The target is a type II toxin-antitoxin system RelE/ParE family toxin from Pseudomonadota.

Target sequence: MTDANPYKLRIPDELASFIRKLHPRIKKHVRYAFETILEDPYSGKALKDELEGLRTFRIKRYRVIYRINKKCSELEIVALGPRKNIYEDTFRIISK

Starting nanobody (VHH), numbered sequentially along the chain: EVQLVESGGGLVQAGGSLRLSCVASGIEIQYYKLAWYRQPPGNERDWVATIFVVWETYADSVKGRFTVSRDNAKNTLYLQMNSLEPEDTATYYCWDRANRIWGQGTLVTVSS

This is the structural model for those sequences.
Amino acid sequence: MTDANPYKLRIPDELASFIRKLHPRIKKHVRYAFETILEDPYSGKALKDELEGLRTFRIKRYRVIYRINKKCSELEIVALGPRKNIYEDTFRIISK
Amino acid sequence: EVQLVESGGGLVQAGGSLRLSCVASGIEIQYYKLAWYRQPPGNERDWVATIFVVWETYADSVKGRFTVSRDNAKNTLYLQMNSLEPEDTATYYCWDRANRIWGQGTLVTVSS
Repeated sequence: MTDANPYKLRIPDELASFIRKLHPRIKKHVRYAFETILEDPYSGKALKDELEGLRTFRIKRYRVIYRINKKCSELEIVALGPRKNIYEDTFRIISK
Repeated sequence: EVQLVESGGGLVQAGGSLRLSCVASGIEIQYYKLAWYRQPPGNERDWVATIFVVWETYADSVKGRFTVSRDNAKNTLYLQMNSLEPEDTATYYCWDRANRIWGQGTLVTVSS
């Protein structure tokens, strides 16, 4: 049943592997971001245009791109990376 | 319905080791923030360790001695406890944050 509140967190295996290899300082910030998003899914900023339906959470120069799936009570982590590339990379991911 | 069932508790001498298990049903544990807590006799329930995504975090009192892990195929959370001390004596519980569900607990007694 999908009526649970709060949410579970789903992350692609490739992204989990990437996070595991991050510098400890950045990895700690990513953990904070995921914990914050779990506590308040709407804490990230809603994205517009071609990225509509996604949200972004800021970690210094990094961004966590995620989607809220209310039906499944699920937060899906879509992308994580440096600010300068993340929105282009995300668009490429969701366009395939 | 979500259920958590702990096992592996028992009597062990100081300096010894023990591995606790928490078998989950009704969830796929890899997608949930799960934790171990313990309640010493006559005291409040204290946080021990959390596993979340790729992070394992620990209370200062157990760092270096305890290891939290999980086996997704068996849907089981583990707590490996090494170098046990008498103050580790407690009932140990697993906790699912999202569903706010506790297990029944498993008693660990560490003798001097």

All structures and binding outcomes here are computed predictions, and none has been measured.

With isoleucine in place of the binder's Ala98, predicted binding deteriorates sharply relative to the starting design. The alanine, in CDR3, just grazes the target loop at Asn5, Pro6 and Tyr7. The variant has no reliable binding pose, perhaps because isoleucine is too bulky so close to that loop. The starting design remains the current lead.

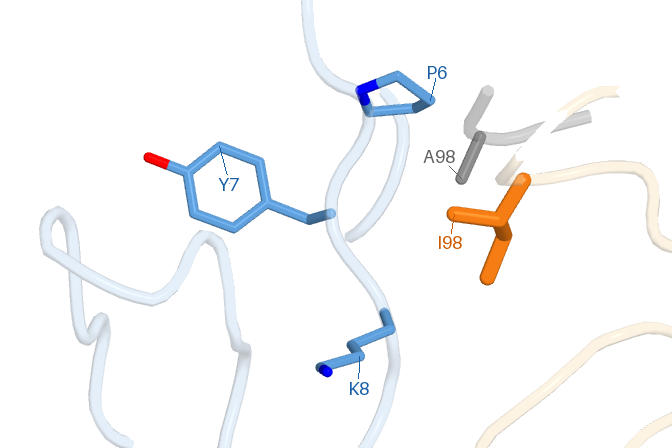
Isoleucine in place of Ala98 near target Pro6, Tyr7 and Lys8, with the old side chain gray, the new one orange and target residues blue. Each close-up shows one of several predicted models, with close polar atoms joined by dashes; some don't hold up in repeat predictions, and the text doesn't count them.

Modelling suggests that glutamate in place of Trp55 severely hinders recognition of the target. This CDR2 tryptophan lies across target Ile19, Lys27, Val30, Arg31 and Phe34, and the variant cannot be placed with confidence. Despite the positive residues nearby, a small charged group is probably a poor substitute for a broad ring on this largely nonpolar patch.

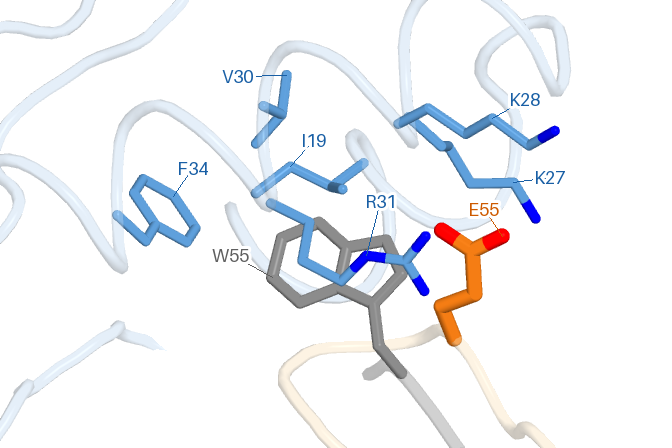
Glutamate in place of Trp55, with target Ile19, Lys27, Val30, Arg31 and Phe34.

Methionine in place of Phe52, together with glutamine in place of Val53, is expected to make the binder far inferior to the current lead. In CDR2, Phe52 rests against target Leu9, Phe34, Glu35 and Leu38, and Val53 against Ile11 and Phe34. No dependable complex emerges after the edits. Lost hydrophobic packing is a likely cause, though the two effects cannot be separated.

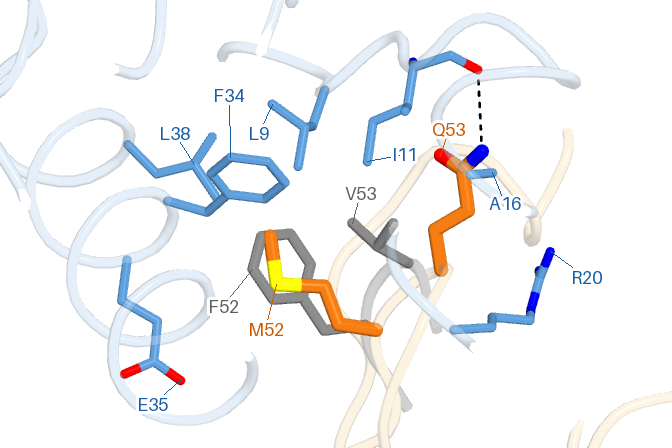
Methionine in place of Phe52 and glutamine in place of Val53, with target Leu9, Ile11, Phe34, Glu35 and Leu38.

The variant with valine in place of both Arg97 and Ala98 is predicted to associate less readily than the current lead. Arg97 in CDR3 forms a salt bridge with target Glu39, whereas Val97 finds no lasting partner. Val98 now meets target Pro6, and binder Glu56 pairs with target Arg20, but these gains may not make up for the missing bridge.

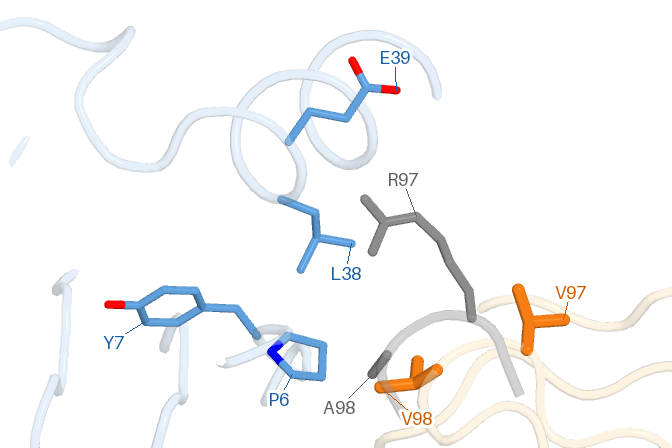
Valine in place of both Arg97 and Ala98, with target Pro6, Tyr7, Leu38 and Glu39.

In the variant with methionine in place of Tyr32, computed recognition is poorer. Either side chain at this CDR1 position touches target Lys8, but the neighbouring binder residue, Tyr31, loses its contact with Lys8, its backbone hydrogen bond with Leu9 and its hydrogen bond to Arg10. Tyr31 meets target Ile11 instead, and binder Gln30 bonds to target Asp13. The ring at position 32 may help align CDR1 with the target strand.

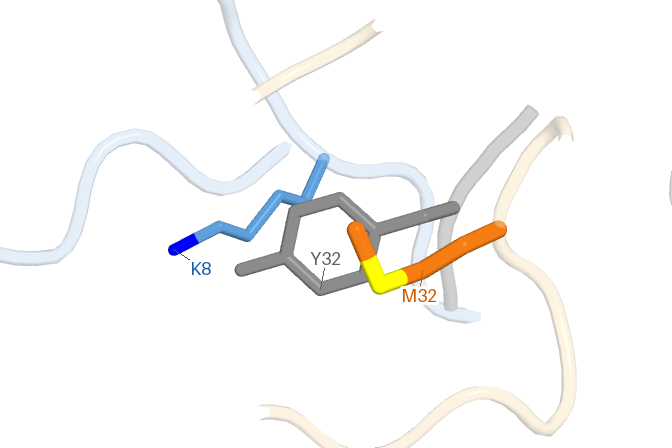
Methionine in place of Tyr32, beside target Lys8.

With leucine in place of Tyr32, predicted binding deteriorates. Contact with target Lys8 survives at this position, but binder Tyr31 again gives up its hold on target Lys8, Leu9 and Arg10. It moves onto target Ile11 and, like binder Gln30, hydrogen-bonds to target Asp13. Hydrophobic bulk alone does not seem to replace the ring.

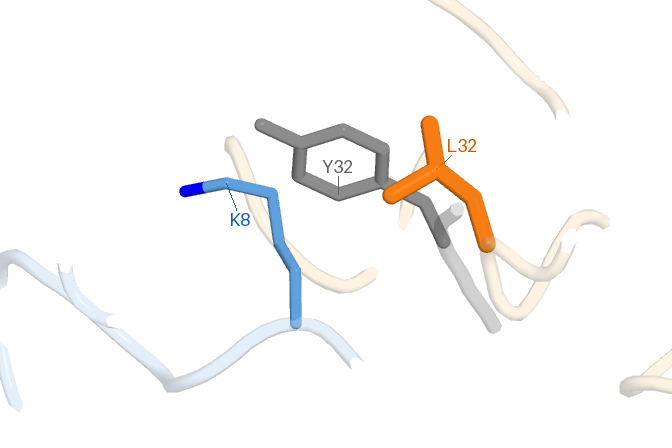
Leucine in place of Tyr32, beside target Lys8.

Modelling suggests that aspartate in place of Lys33 hinders recognition. The CDR1 lysine makes a salt bridge with target Glu35, while aspartate holds no stable contact and is probably repelled by the like charge. Binder Tyr31 also trades its usual strand contacts for target Ile11, and a new bridge from binder Glu56 to target Arg20 does not appear to compensate.

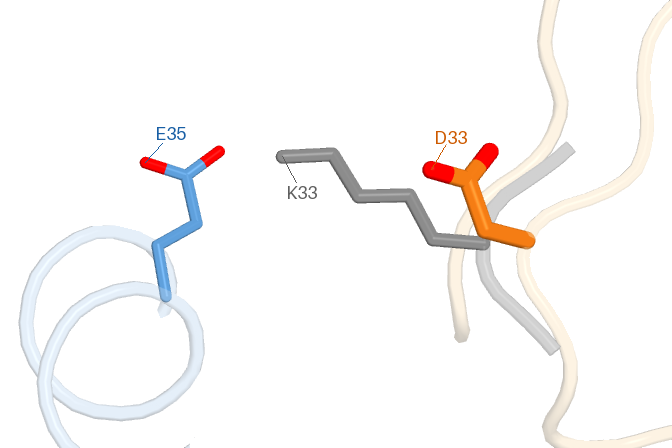
Aspartate in place of Lys33, near target Glu35.

Lysine in place of Tyr32 is expected to leave the binder far inferior to the current lead. Where tyrosine leans on target Lys8, the variant yields no trustworthy pose. A plausible reason is that the edit both removes the ring and sets one positive charge beside another.

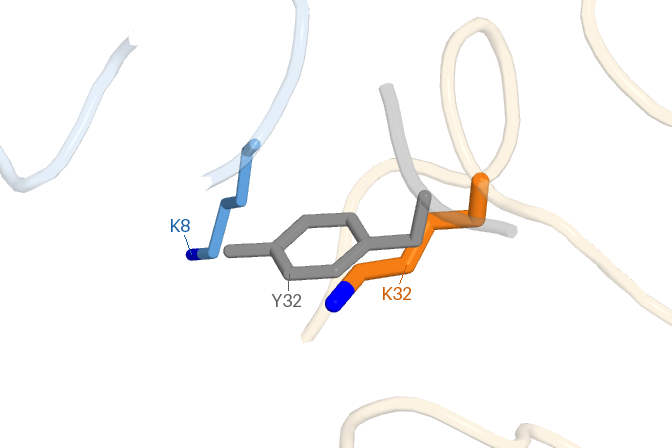
Lysine in place of Tyr32, beside target Lys8.

The variant with histidine in place of Lys33 is predicted to associate less readily than the current lead. The salt bridge to target Glu35 gives way to faint contact with Arg31 and Glu35. Histidine is shorter than lysine and mostly neutral, so it probably lacks the reach and charge to pair with the glutamate.

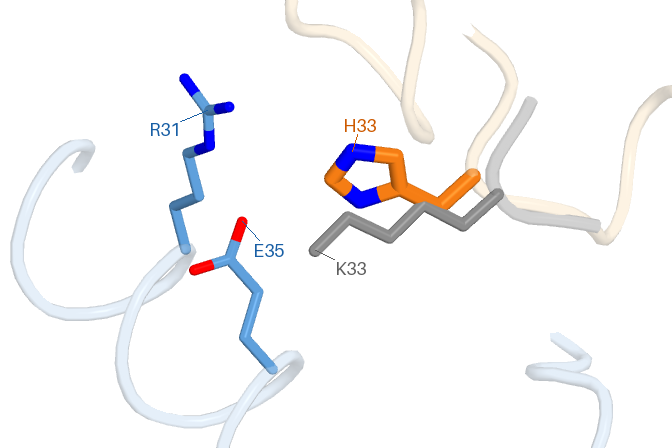
Histidine in place of Lys33, with target Arg31 and Glu35.

In the variant with tyrosine in place of Trp55, computed recognition is about the same. Tyrosine keeps the packing against target Lys27, Arg31 and Phe34 but no longer covers Ile19 and Val30. It adds hydrogen bonds to the backbone of target Lys27 and Arg31, and binder Ala98 settles against target Pro6. These gains seem to offset the smaller ring, and the current lead keeps its tryptophan.

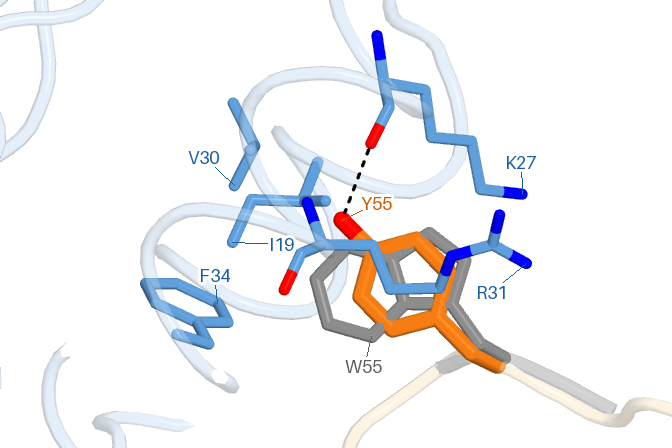
Tyrosine in place of Trp55, with target Ile19, Lys27, Val30, Arg31 and Phe34.

With leucine in place of Tyr32 and serine in place of Val53, predicted binding deteriorates. Leu32 still meets target Lys8, but the small, polar serine only skims target Leu9, Ile11 and Phe34, losing valine's packing on the latter two. The leucine edit is unfavorable by itself, so serine's share of the loss is uncertain.

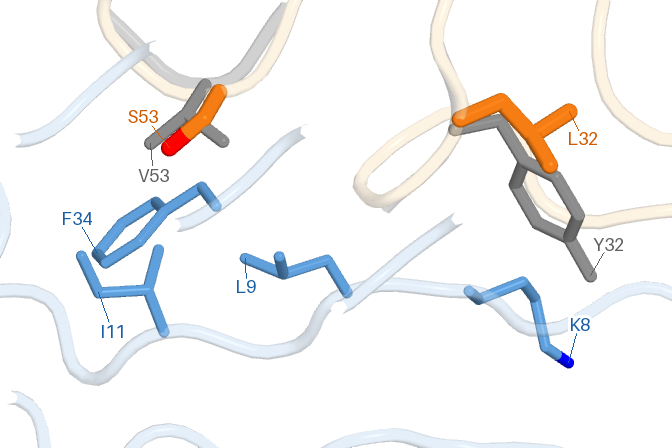
Leucine in place of Tyr32 and serine in place of Val53, with target Lys8, Leu9, Ile11 and Phe34.

Modelling suggests that isoleucine in place of Phe52 greatly hinders recognition. The phenylalanine sits among target Leu9, Phe34, Glu35 and Leu38, and without it no convincing binding mode appears. Since isoleucine is also hydrophobic, the site probably depends on the size and flat shape of the ring.

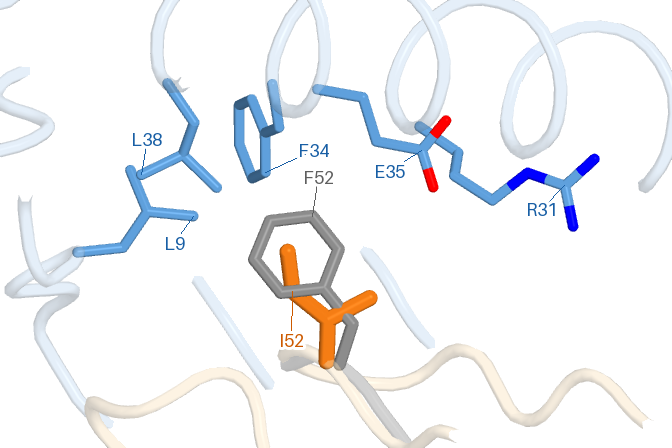
Isoleucine in place of Phe52, with target Leu9, Arg31, Phe34, Glu35 and Leu38.

Arginine in place of Lys33, combined with leucine in place of Trp55, is expected to make the binder far inferior to the current lead. The pose is too uncertain to show what becomes of the bridge to target Glu35 or the packing around target Phe34. Arginine keeps the positive charge, which makes the lost aromatic ring the likelier cause, but neither edit is tested alone.

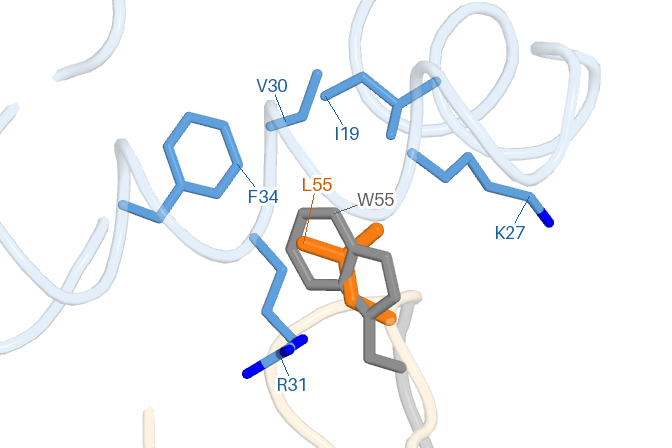
Leucine in place of Trp55, with target Ile19, Lys27, Val30, Arg31 and Phe34.

The variant with leucine in place of Tyr31 is predicted to associate less readily than the current lead. Leucine preserves the packing on target Lys8 and Arg10 and the backbone hydrogen bond with Leu9. The hydrogen bond to Arg10 disappears, however, and binder Val54 loses touch with target Ile19. Leucine's shape may seat the binder less well.

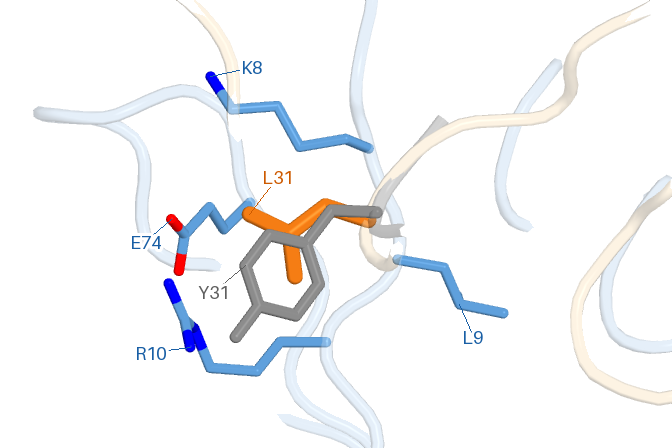
Leucine in place of Tyr31, with target Lys8, Leu9, Arg10 and Glu74.

In the variant with phenylalanine in place of Tyr31 and leucine in place of Thr57, computed recognition is better. Phe31 also lacks the hydrogen bond to target Arg10, but it keeps the backbone bond and packs against Leu9 as well as Lys8 and Arg10. In CDR2, Leu57 rests on target Arg31, which threonine hardly reaches. Added nonpolar contact at either site could explain the gain, and both edits pass into the current lead.

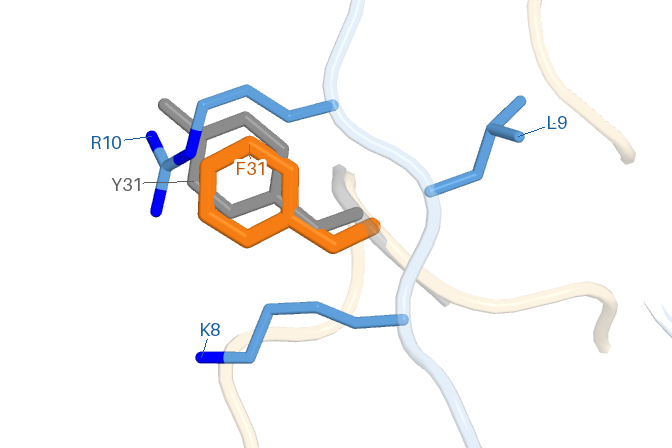
Phenylalanine in place of Tyr31, with target Lys8, Leu9 and Arg10.

With histidine in place of Tyr32, predicted binding improves over the current lead. Histidine lies against target Lys8 as tyrosine does, and the differences arise elsewhere. Binder Glu28 gains a salt bridge with target Arg10, and binder Arg97 hydrogen-bonds to the backbone of target Asn5 and Tyr7, while binder Asn99 leaves target Pro6. A smaller aromatic ring may support CDR1 while letting nearby residues settle closer. The edit is carried forward.

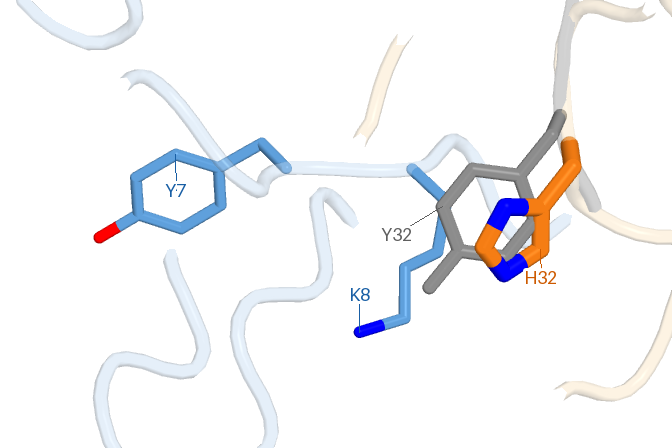
Histidine in place of Tyr32, with target Tyr7 and Lys8.

Modelling suggests that isoleucine in place of Phe31 enhances recognition. In the current lead, which now has His32, the phenylalanine packs only against target Arg10. Isoleucine contacts target Lys8, Leu9, Arg10 and Glu74 and retains the backbone hydrogen bond with Leu9. Side chains that branch next to the backbone favor an extended conformation, which may explain why isoleucine suits this strand pairing when leucine does not. The edit joins the current lead.

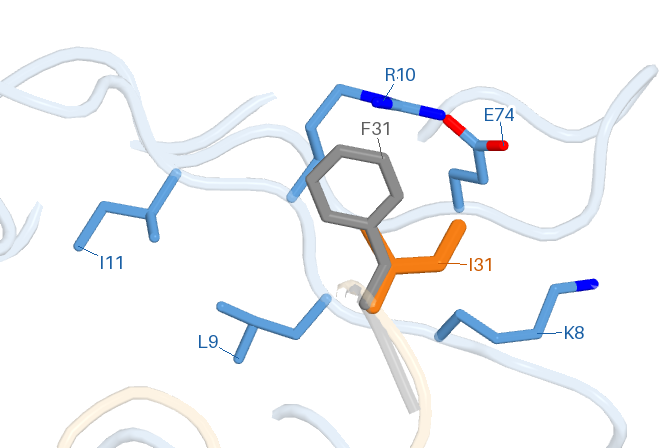
Isoleucine in place of Phe31, with target Lys8, Leu9, Arg10, Ile11 and Glu74.

Methionine in place of Ile31 is expected to make the binder inferior to the current lead. It keeps the backbone hydrogen bond and the contacts with target Leu9, Arg10 and Glu74, but loses Lys8. A flexible, unbranched chain probably fits the strand less snugly, and isoleucine stays.

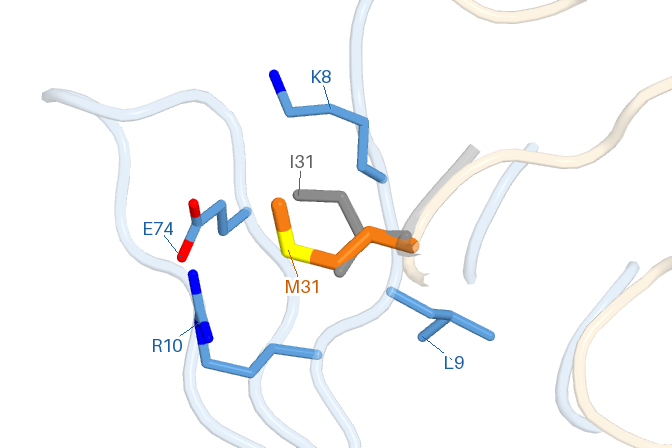
Methionine in place of Ile31, with target Lys8, Leu9, Arg10 and Glu74.

The best design overall has isoleucine in place of Tyr31, histidine in place of Tyr32 and leucine in place of Thr57. It is predicted to bind far better than the starting nanobody, and its interface is modelled with confidence.

Final sequence: EVQLVESGGGLVQAGGSLRLSCVASGIEIQIHKLAWYRQPPGNERDWVATIFVVWELYADSVKGRFTVSRDNAKNTLYLQMNSLEPEDTATYYCWDRANRIWGQGTLVTVSS

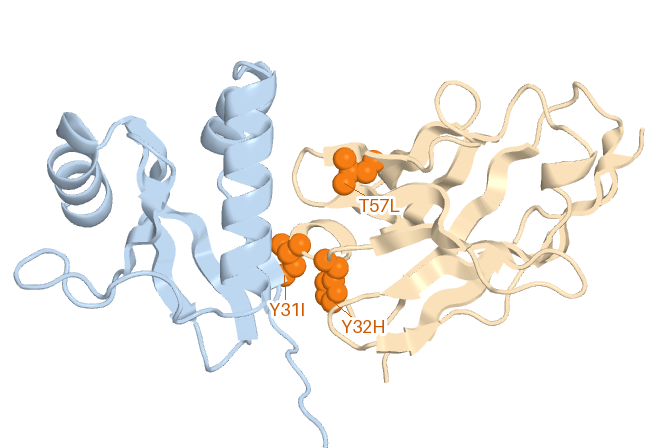
The whole final complex, with the target pale blue, the binder pale orange and the side chains that differ from the start as orange spheres.

The predictions favor a binder whose CDR2 covers the target's nonpolar surface around Phe34. That means phenylalanine at position 52 and a large aromatic residue, tryptophan or tyrosine, at 55. Alongside them, Val53 meets target Ile11 and Phe34, and Val54 meets target Ala16, Ile19 and Arg20. Leu57 extends the packing to target Arg31, although its own contribution is not isolated.

In CDR1, they favor a backbone hydrogen bond from position 31 to target Leu9, with isoleucine as the side chain, and an aromatic ring at 32, preferably histidine, against target Lys8. Salt bridges complete the interface, joining binder Glu28 to target Arg10, binder Lys33 to target Glu35 and binder Arg97 to target Glu39.

They disfavor non-aromatic residues at binder positions 32, 52 and 55, especially lysine at 32, isoleucine at 52 and glutamate at 55. Leucine or methionine at 31, loss of the positive charge at 33 and probably at 97, and a side chain as bulky as isoleucine at 98 are also expected to weaken binding.